# Nanobody side chains at the surface of archaeal initiation factor 1A

The target was archaeal translation initiation factor 1A 1, a small protein that helps the ribosome begin translation. The site spanned several strands, a short lysine-rich helix and the surrounding loops, with many basic side chains. All structures and binding effects here came from computation, and none was measured.

Target sequence: MTLADLKKPTSRATPSTEETFTRVRTPRRENNEILATVESLLGANRLRLRCMDGVVRMGRIPGSMKKKTWIREGDVVIVVPWEFQNEKADVIWKYTRPQVDWLERKGYLKG

Starting nanobody, 119 residues: QVQLAETGGGLVQPGGARTLSCAASESLGDDVYLGWYRQAPGKPRELVAEIIDEDNTEYGDSLKGRFTISRDNAANTVNLQMNNLAPEDTALYYCNAVYIGPDRVKHYWGQGTQVTVSS

Co-folded model of the target and the binder:
């Protein structure tokens, strides 16, 4: 019996952490996708976003998320900056807390 | 493929009003942003107004109050009412539809309609 066996999560019958991590969506560079943190809610489908490229942007929540997804301050999201007005962006993805923890461990949130 | 066709442009005197209309070639869902952008010569294209539903509209800087966007889902149209027009409103006005999905943001653009404000 190795020490690695004793460090496994004992509260779970079937650990699925590795499968969860392999399914975490990451930003696609070819689509100009950027990670961001929601700094504040501005009302009317708008967010203040602190983007990982150092730019603060006003984000637009997609219609498909409006009724199905609660976005809160501190959430991590994927955004696409507007072509013509770079200080604006569209939110395309919201991470769950476990997915954010995965991103942090893999170094995606270290600017 | 969604096609967008703008109408209502033309010459208008300062202080005048004009309604732009945009017809979509097919029904657009309630999860699609519809909007108007404009581009004056030598300037970047900028947001004029956008709408997803009557409670969720946005306007370009200093345009709220003079400009009003609305959509008519039964007619597949989006309209821009412009009041108190001034020479700085002279531009090519474009209709836009945006689908924001997890894999991409997809834009559809009209060909534009010219609005010219002169004395």
């Amino acid at each position: 019996m190795t020490l690695a066996d004793l460090k496994k999560p004992t509260s779970r019958a079937t650990p699925s952490t590795e499968e969860t991590f392999t399914r975490v969506r990451t930003p696609r560079r070819e689509n100009n996708e950027i990670l961001a943190t929601v700094e504040s809610l501005l009302g009317a489908n708008r967010l203040r976003l602190r983007c990982m490229d150092g730019v603060v942007r006003m984000g637009r929540i997609p219609g498909s998320m409006k009724k199905k997804t609660w976005i809160r301050e501190g959430d991590v999201v994927i955004v696409v900056p507007w072509e013509f007005q770079n200080e604006k962006a569209d939110v395309i993805w919201k991470y769950t807390r476990p997915q954010v923890d995965w991103l942090e461990r893999k170094g995606y949130l270290k600017g | 493929q969604v096609q967008l066709a703008e109408t209502g442009g033309g010459l208008v005197q300062p202080g005048g009003a004009r309604t732009l209309s945009c017809a979509a070639s097919e029904s657009l869902g309630d999860d699609v942003y519809l909007g108007w952008y404009r581009q004056a010569p030598g300037k970047p294209r900028e947001l004029v107004a956008e709408i997803i539903d009557e409670d969720n509209t946005e306007y370009g800087d200093s345009l709220k109050g003079r400009f009003t966007i609305s959509r008519d889902n039964a007619a597949n149209t989006v309209n821009l009412q412009m009041n108190n027009l001034a020479p700085e409103d002279t531009a090519l006005y474009y209709c836009n539809a945006v689908y924001i999905g997890p894999d991409r943001v997809k834009h559809y653009w009209g060909q534009g309609t010219q609005v010219t404000v002169s004395s």

Numbering is sequential along each chain, with no antibody scheme applied. Each round made replacements in the reference, meaning the best design up to that point, and was judged against it.

## Around the target's arginines

Round 1 combined E50→L, G101→D and D103→N, and the predicted strength of binding shrank sharply. In the reference, the binder's E50 (CDR2) formed salt bridges with target R46 and R60. In CDR3, D103 paired with target R28, while G101 only grazed target I92. The variant gave up both of those acids and could not be docked reliably.

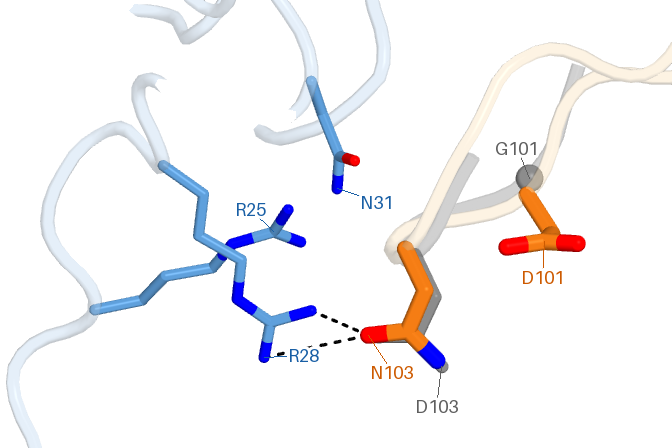
D103→N and G101→D near target R25, R28 and N31, with old side chains gray, new ones orange and target residues blue. These views use one predicted model apiece and draw its polar contacts as dashes; some don't hold up in repeat predictions, and the text doesn't count them.

Round 2, Y33→Q with G101→Y, was predicted to be strongly affinity-reducing. The binder's Y33 (CDR1) had rested against target R60 and hydrogen-bonded to target N45 and the I61 backbone. No dependable complex emerged. Losing that ring or crowding the glycine's position could each have been responsible.

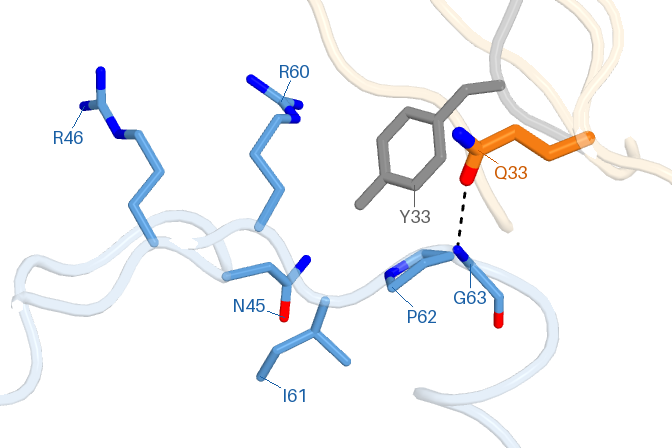
Y33→Q beside target N45, R60 and I61.

In round 3, E50→L with D103→N greatly hindered modelled binding, again leaving the placement uncertain. The binder kept G101 this time, so removing the acids that faced the target's arginines was enough for the loss, though their shares remained unclear.

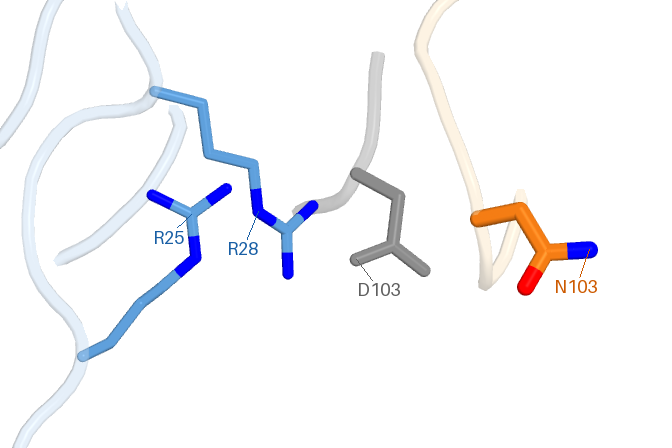
D103→N near target R25 and R28, overlaid on the reference pose.

In round 4, according to the structural model, E50→F alone greatly decreased binding. Phenylalanine can lie against an arginine but cannot balance its charge. With no credible pose left, the inference was that the salt bridges to target R46 and R60 anchored this interface.

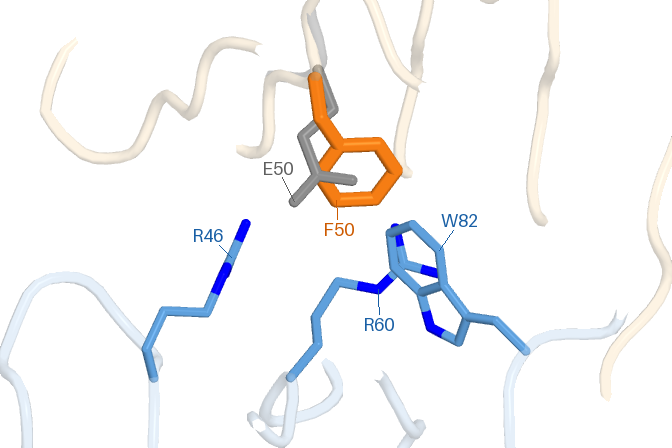
E50→F near target R46, R60 and W82, overlaid on the reference pose.

Round 5 brought Y33→T, G101→A and D103→K: a much worse predicted binder, with no settled position. Threonine lacked the tyrosine's reach toward target N45 and R60, and lysine put a positive charge where an acid had met target R28. Either might have hurt.

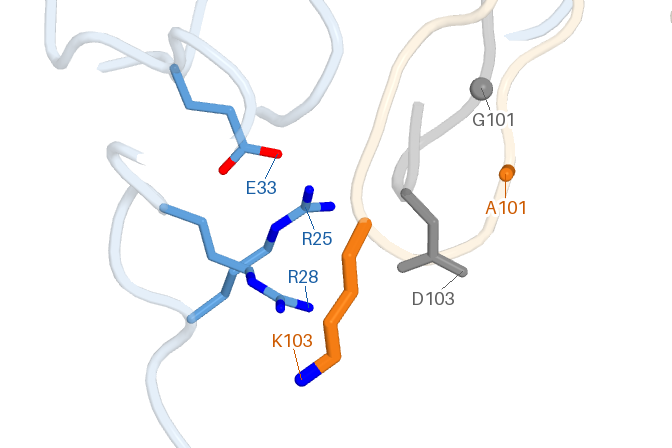
D103→K and G101→A near target R25, R28 and E33.

For round 6's E58→K variant, computed binding strength fell steeply. The binder's E58 (CDR2) had lain against target R46 without forming a salt bridge. The variant's pose was unreliable, but repulsion between lysine and this basic patch was a plausible cause.

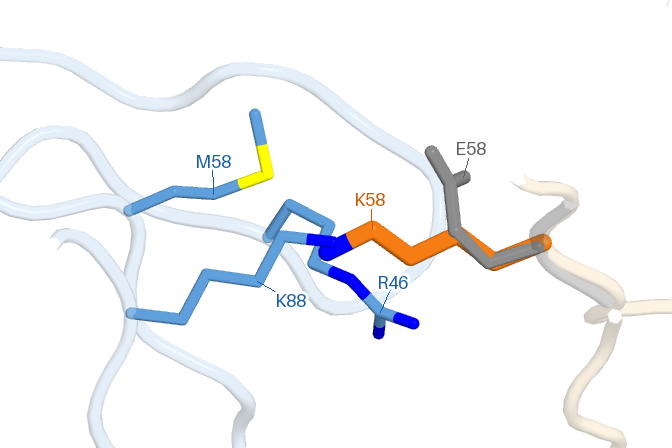
E58→K near target R46, M58 and K88, overlaid on the reference pose.

Round 7's D30→G, E58→V and I100→V were together scored as heavily affinity-reducing in the prediction. The binder's D30 (CDR1) had only brushed target K67, whereas I100 (CDR3) sat against target R60, P62 and D90. The variant shed two acids and shortened a hydrophobic contact, and no trustworthy pose remained to separate the effects.

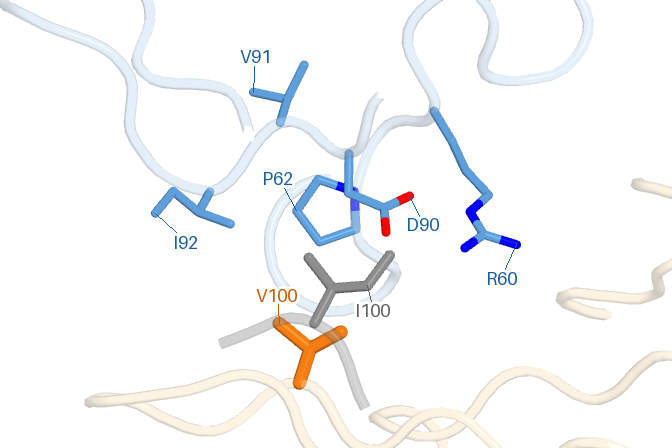
I100→V near target R60, P62 and D90, overlaid on the reference pose.

## CDR2, CDR1 and the target's helix

In round 8, D53→S helped predicted binding and was carried into the new reference. The binder's D53 (CDR2) had formed a salt bridge with target K66, while serine made no lasting contact. Nearby, binder N56 gained contact with target N45 and a hydrogen bond to target R46, and binder E58 left R46. The loop may have settled better without its tether to the lysine. An exposed salt bridge can contribute little, since both partners are already well hydrated.

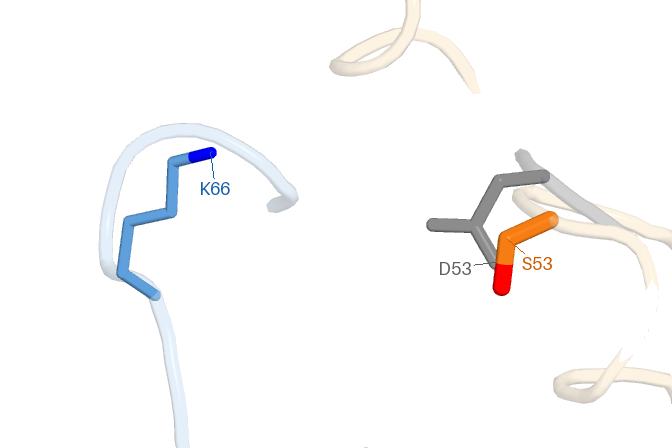
D53→S beside target K66.

In round 9, the model indicated that D31→E, E50→Y and I100→L greatly decreased binding, and it could not place the variant with confidence. The binder's D31 (CDR1) had touched target G63, and I100 had fitted against target P62. Both replacements were conservative, so the loss of E50's charge was the likeliest suspect, given round 4.

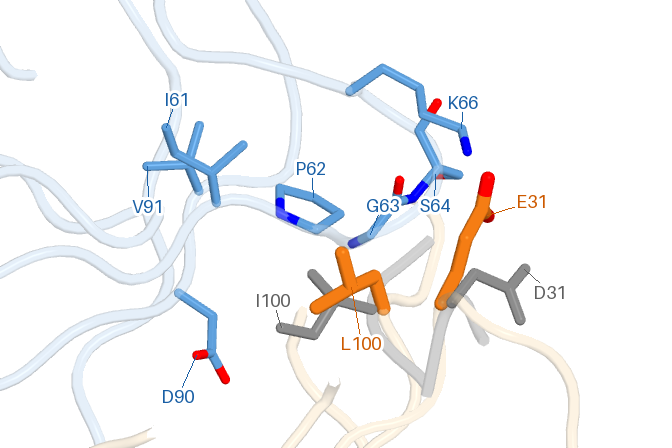
I100→L and D31→E near target P62, G63 and D90, overlaid on the reference pose.

Round 10 paired E50→F with I52→Y: a far weaker binder by prediction, without a convincing pose. The binder's I52 (CDR2) had only skimmed target N45 and G63. Since E50→F had already been costly alone, this said little about the tyrosine.

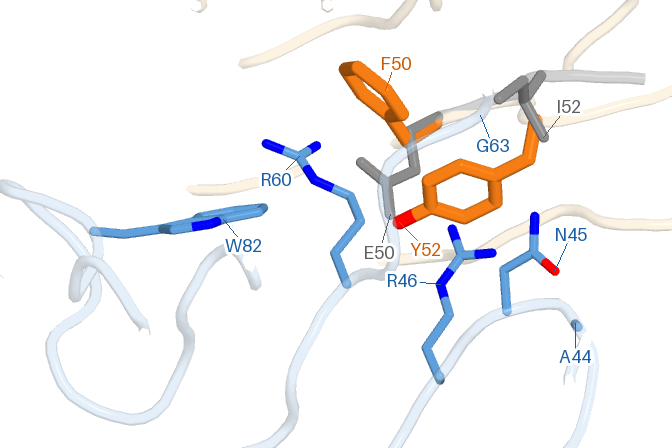
E50→F and I52→Y near target N45, R46, R60 and G63, overlaid on the reference pose.

With E50→D, N56→W and P102→T in round 11, expected binding strength dropped sharply. The binder's N56 had hydrogen-bonded to target R46 and the A44 backbone. Its P102 (CDR3) had lain against target W93, with a backbone hydrogen bond to target R25. Aspartate kept the charge at binder position 50 with less reach, but three replacements and an uncertain pose left the cause open.

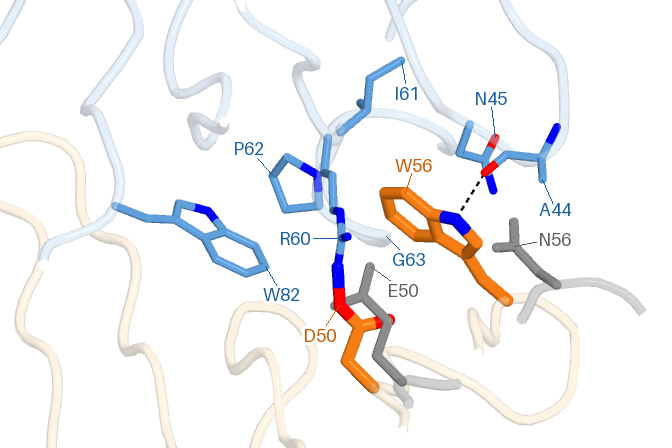
N56→W and E50→D near target A44, N45 and R60.

Round 12's lone replacement, N56→V, was predicted to reduce affinity severely, and no reliable complex formed. Valine has no side-chain hydrogen-bonding groups, and its branching suits some turns poorly. The asparagine's polar fit against target A44, N45 and R46 therefore probably mattered.

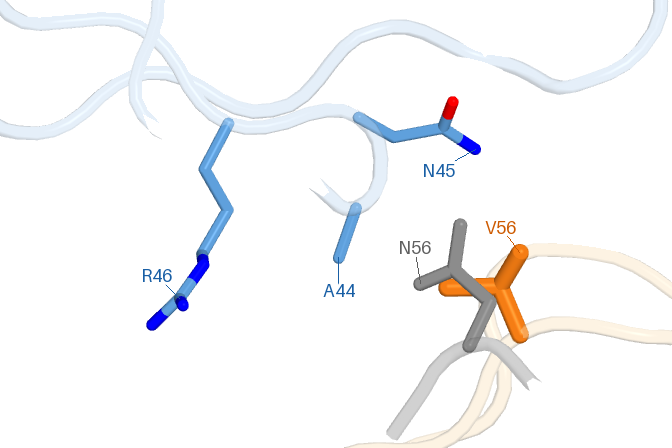
N56→V beside target A44, N45 and R46.

In round 13, I52→Y by itself badly hindered computed binding and left the docking unresolved. The isoleucine's faint contacts with target N45 and G63 hardly explained so large a loss. The bigger ring may have lacked room among the reference's other side chains.

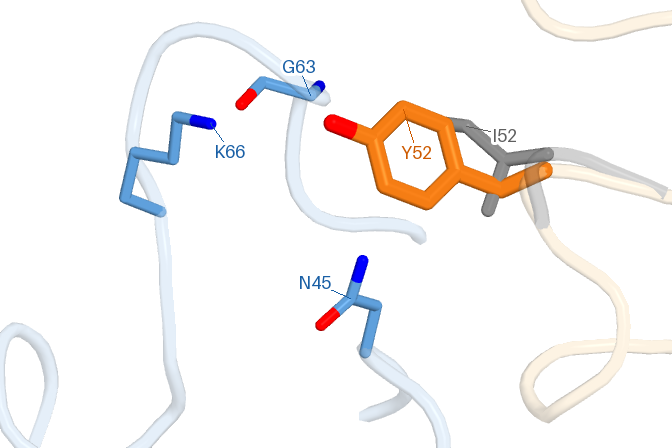
I52→Y near target N45, G63 and K66, overlaid on the reference pose.

In round 14, Y33→R, E58→G and I100→T markedly decreased modelled binding. The binder's Y33 and I100 had both touched target R60, and its E58 now lay against target M58. No firm pose was found. Added positive charge near R60, a lost acid and a less hydrophobic CDR3 were all possible causes.

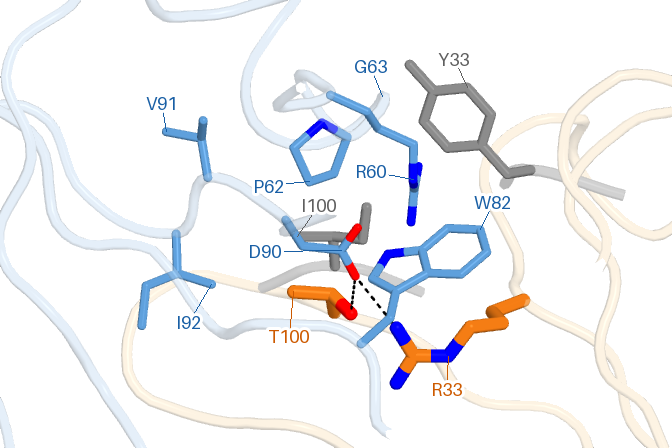
I100→T and Y33→R near target R60, P62 and D90.

Round 15 joined Y33→D with I52→Y: a better predicted binder, and both replacements entered the reference. The pose shifted. Binder D33 formed a salt bridge with target R60 and a hydrogen bond to the target's G63 backbone, replacing the tyrosine's bond to I61. Binder Y52 settled against target G63 and S64 at the start of the helix.

Elsewhere, binder Y37, R45 and D55 gained hydrogen bonds to target R46, K88 and K67, respectively. Binder D31, R45 and L47 lost their contacts with target G63, F84 and W82. Compared with round 13, Y33→D turned a costly tyrosine into part of a favorable pair, perhaps by making room for it. Y33→D was never tried alone.

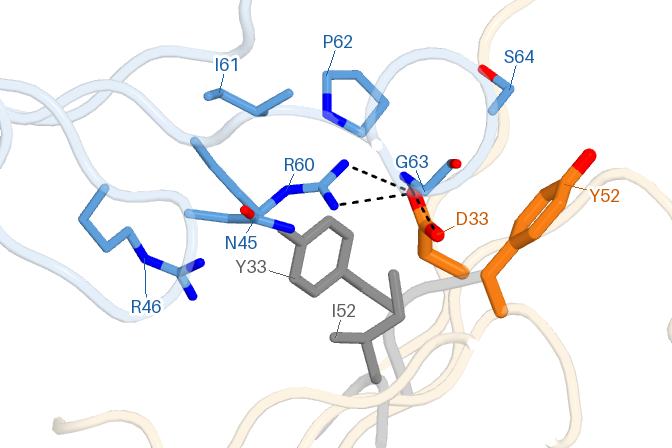
Y33→D and I52→Y beside target R60, G63 and S64.

## CDR3 on the strands, and CDR2 opposite R60

For round 16's D103→N, V105→A and H107→Y variant, predicted binding strength grew, and all three CDR3 replacements were kept. Binder position 103 traded its salt bridge to target R28 and backbone bond to target N31 for a backbone bond to target R25. Binder V105 had touched target V80 and D90, whereas the alanine met target I92. Binder Y107 preserved the histidine's hydrogen bond to target D90 but lay against V80 instead of W82.

The pose moved again. Binder D33 left target R60 to hydrogen-bond with target S64, and binder Y37 lost its bond to target R46. The smaller alanine may have let the tyrosine reach the hydrophobic strand surface, although no replacement could be credited individually.

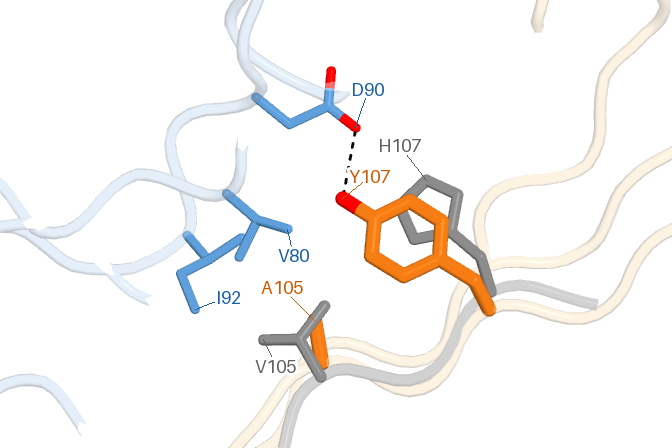
H107→Y and V105→A near target V80, D90 and I92, with the old binder overlaid on the new pose.

Round 17's Y52→G, G101→T and R104→G were computed to be strongly affinity-reducing. Binder Y52 had covered target G63, S64 and K67, and glycine held none of them. Binder T101 found no stable partner, and position 104 exchanged its contact with target N31 for glancing ones. As the pose shifted, binder N103 gained a backbone bond to target R28, but binder E50 and N56 lost contacts with target G63, and binder E58 lost a salt bridge to target R60. This suggested a loosened grip around the helix.

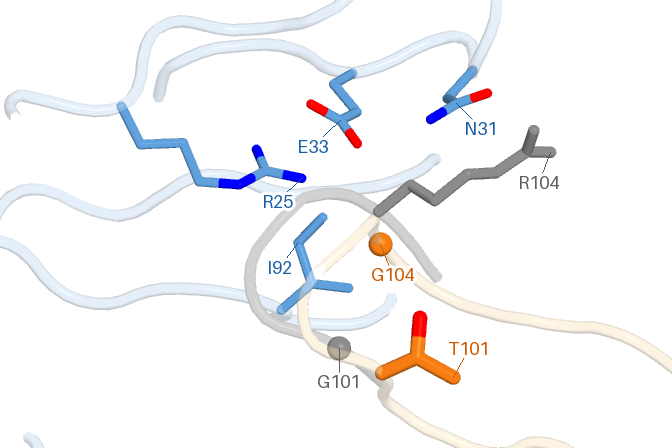
R104→G and G101→T near target R25, N31, E33 and I92.

In round 18, E50→Y, E58→W and P102→Q greatly hindered predicted binding. Both binder glutamates had paired with target R60, and they had also hydrogen-bonded to the target's G63 backbone and N45, respectively. Binder Y50 merely leaned on R60, W58 met target A44 and R46, and Q102 kept the backbone bond to target R25. Gains elsewhere, including a salt bridge from binder D30 to target K67, did not compensate. Aromatic contact seemed a poor substitute for charge pairing.

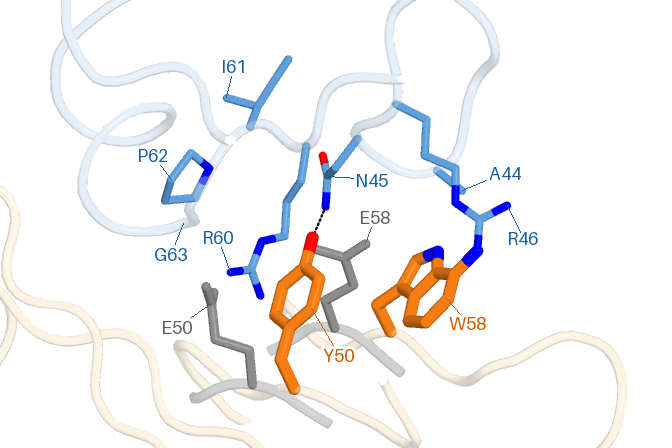
E58→W and E50→Y beside target A44, R46, R60 and G63.

In round 19, according to the model, E50→F, N56→Q and Y107→W greatly decreased binding, leaving no dependable pose. The variant removed an acid from target R60, lengthened the residue bonded to the target's G63 backbone, and dropped the tyrosine hydroxyl near target D90. E50→F might have sufficed, as it had in round 4.

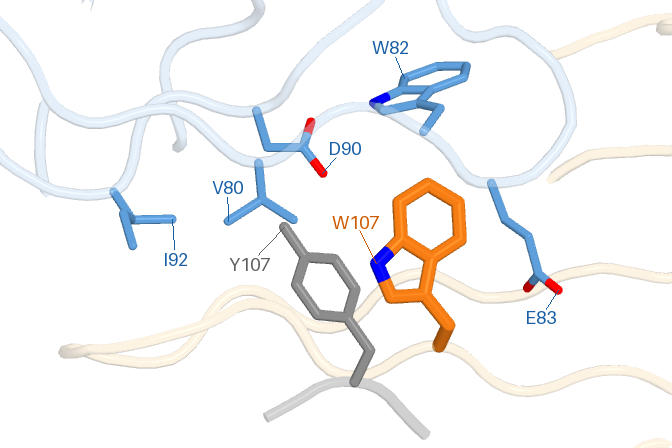
Y107→W near target V80, D90 and I92.

## The whole interface

The best design overall came from round 16 and carried Y33→D, I52→Y, D53→S, D103→N, V105→A and H107→Y. It had a confidently modelled interface and was predicted to bind far better than the starting nanobody.

Final sequence: QVQLAETGGGLVQPGGARTLSCAASESLGDDVDLGWYRQAPGKPRELVAEIYSEDNTEYGDSLKGRFTISRDNAANTVNLQMNNLAPEDTALYYCNAVYIGPNRAKYYWGQGTQVTVSS

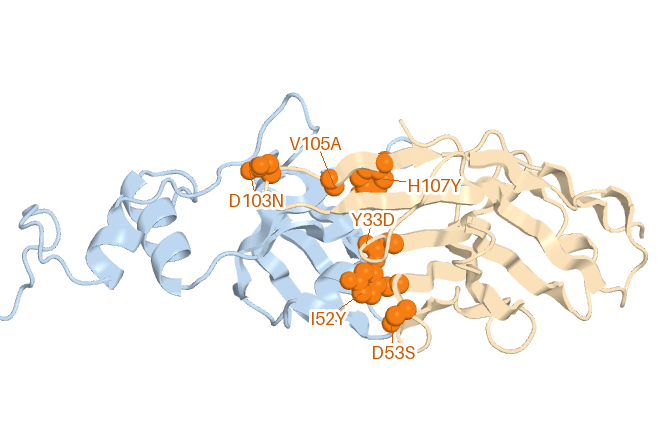
The final complex, with the target pale blue, the binder pale orange and side chains that differ from the start shown as orange spheres.

The predictions favored glutamates at binder positions 50 and 58, both paired with target R60. At the start of the target's helix, they favored aspartate at binder 33 together with tyrosine at 52, plus asparagine at 56, supplying hydrogen bonds and a flat ring against G63 and S64. Serine was preferred to aspartate at binder 53.

In CDR3, the favored combination placed I100 against target P62, M65 and I92, a small A105 against I92, and Y107 over target V80 with a hydrogen bond to D90. The backbone of binder P102 and N103 held target R25. Framework residues Y37 and R45 met the target's aromatic W82 and F84.

The predictions argued against aromatic or other hydrophobic residues at binder 50, lysine at 58, valine at 56, and tyrosine at 52 while 33 was still tyrosine. They did not require every salt bridge: those to target K66 and R28 were given up in improved designs, while charge pairing with R60 remained throughout.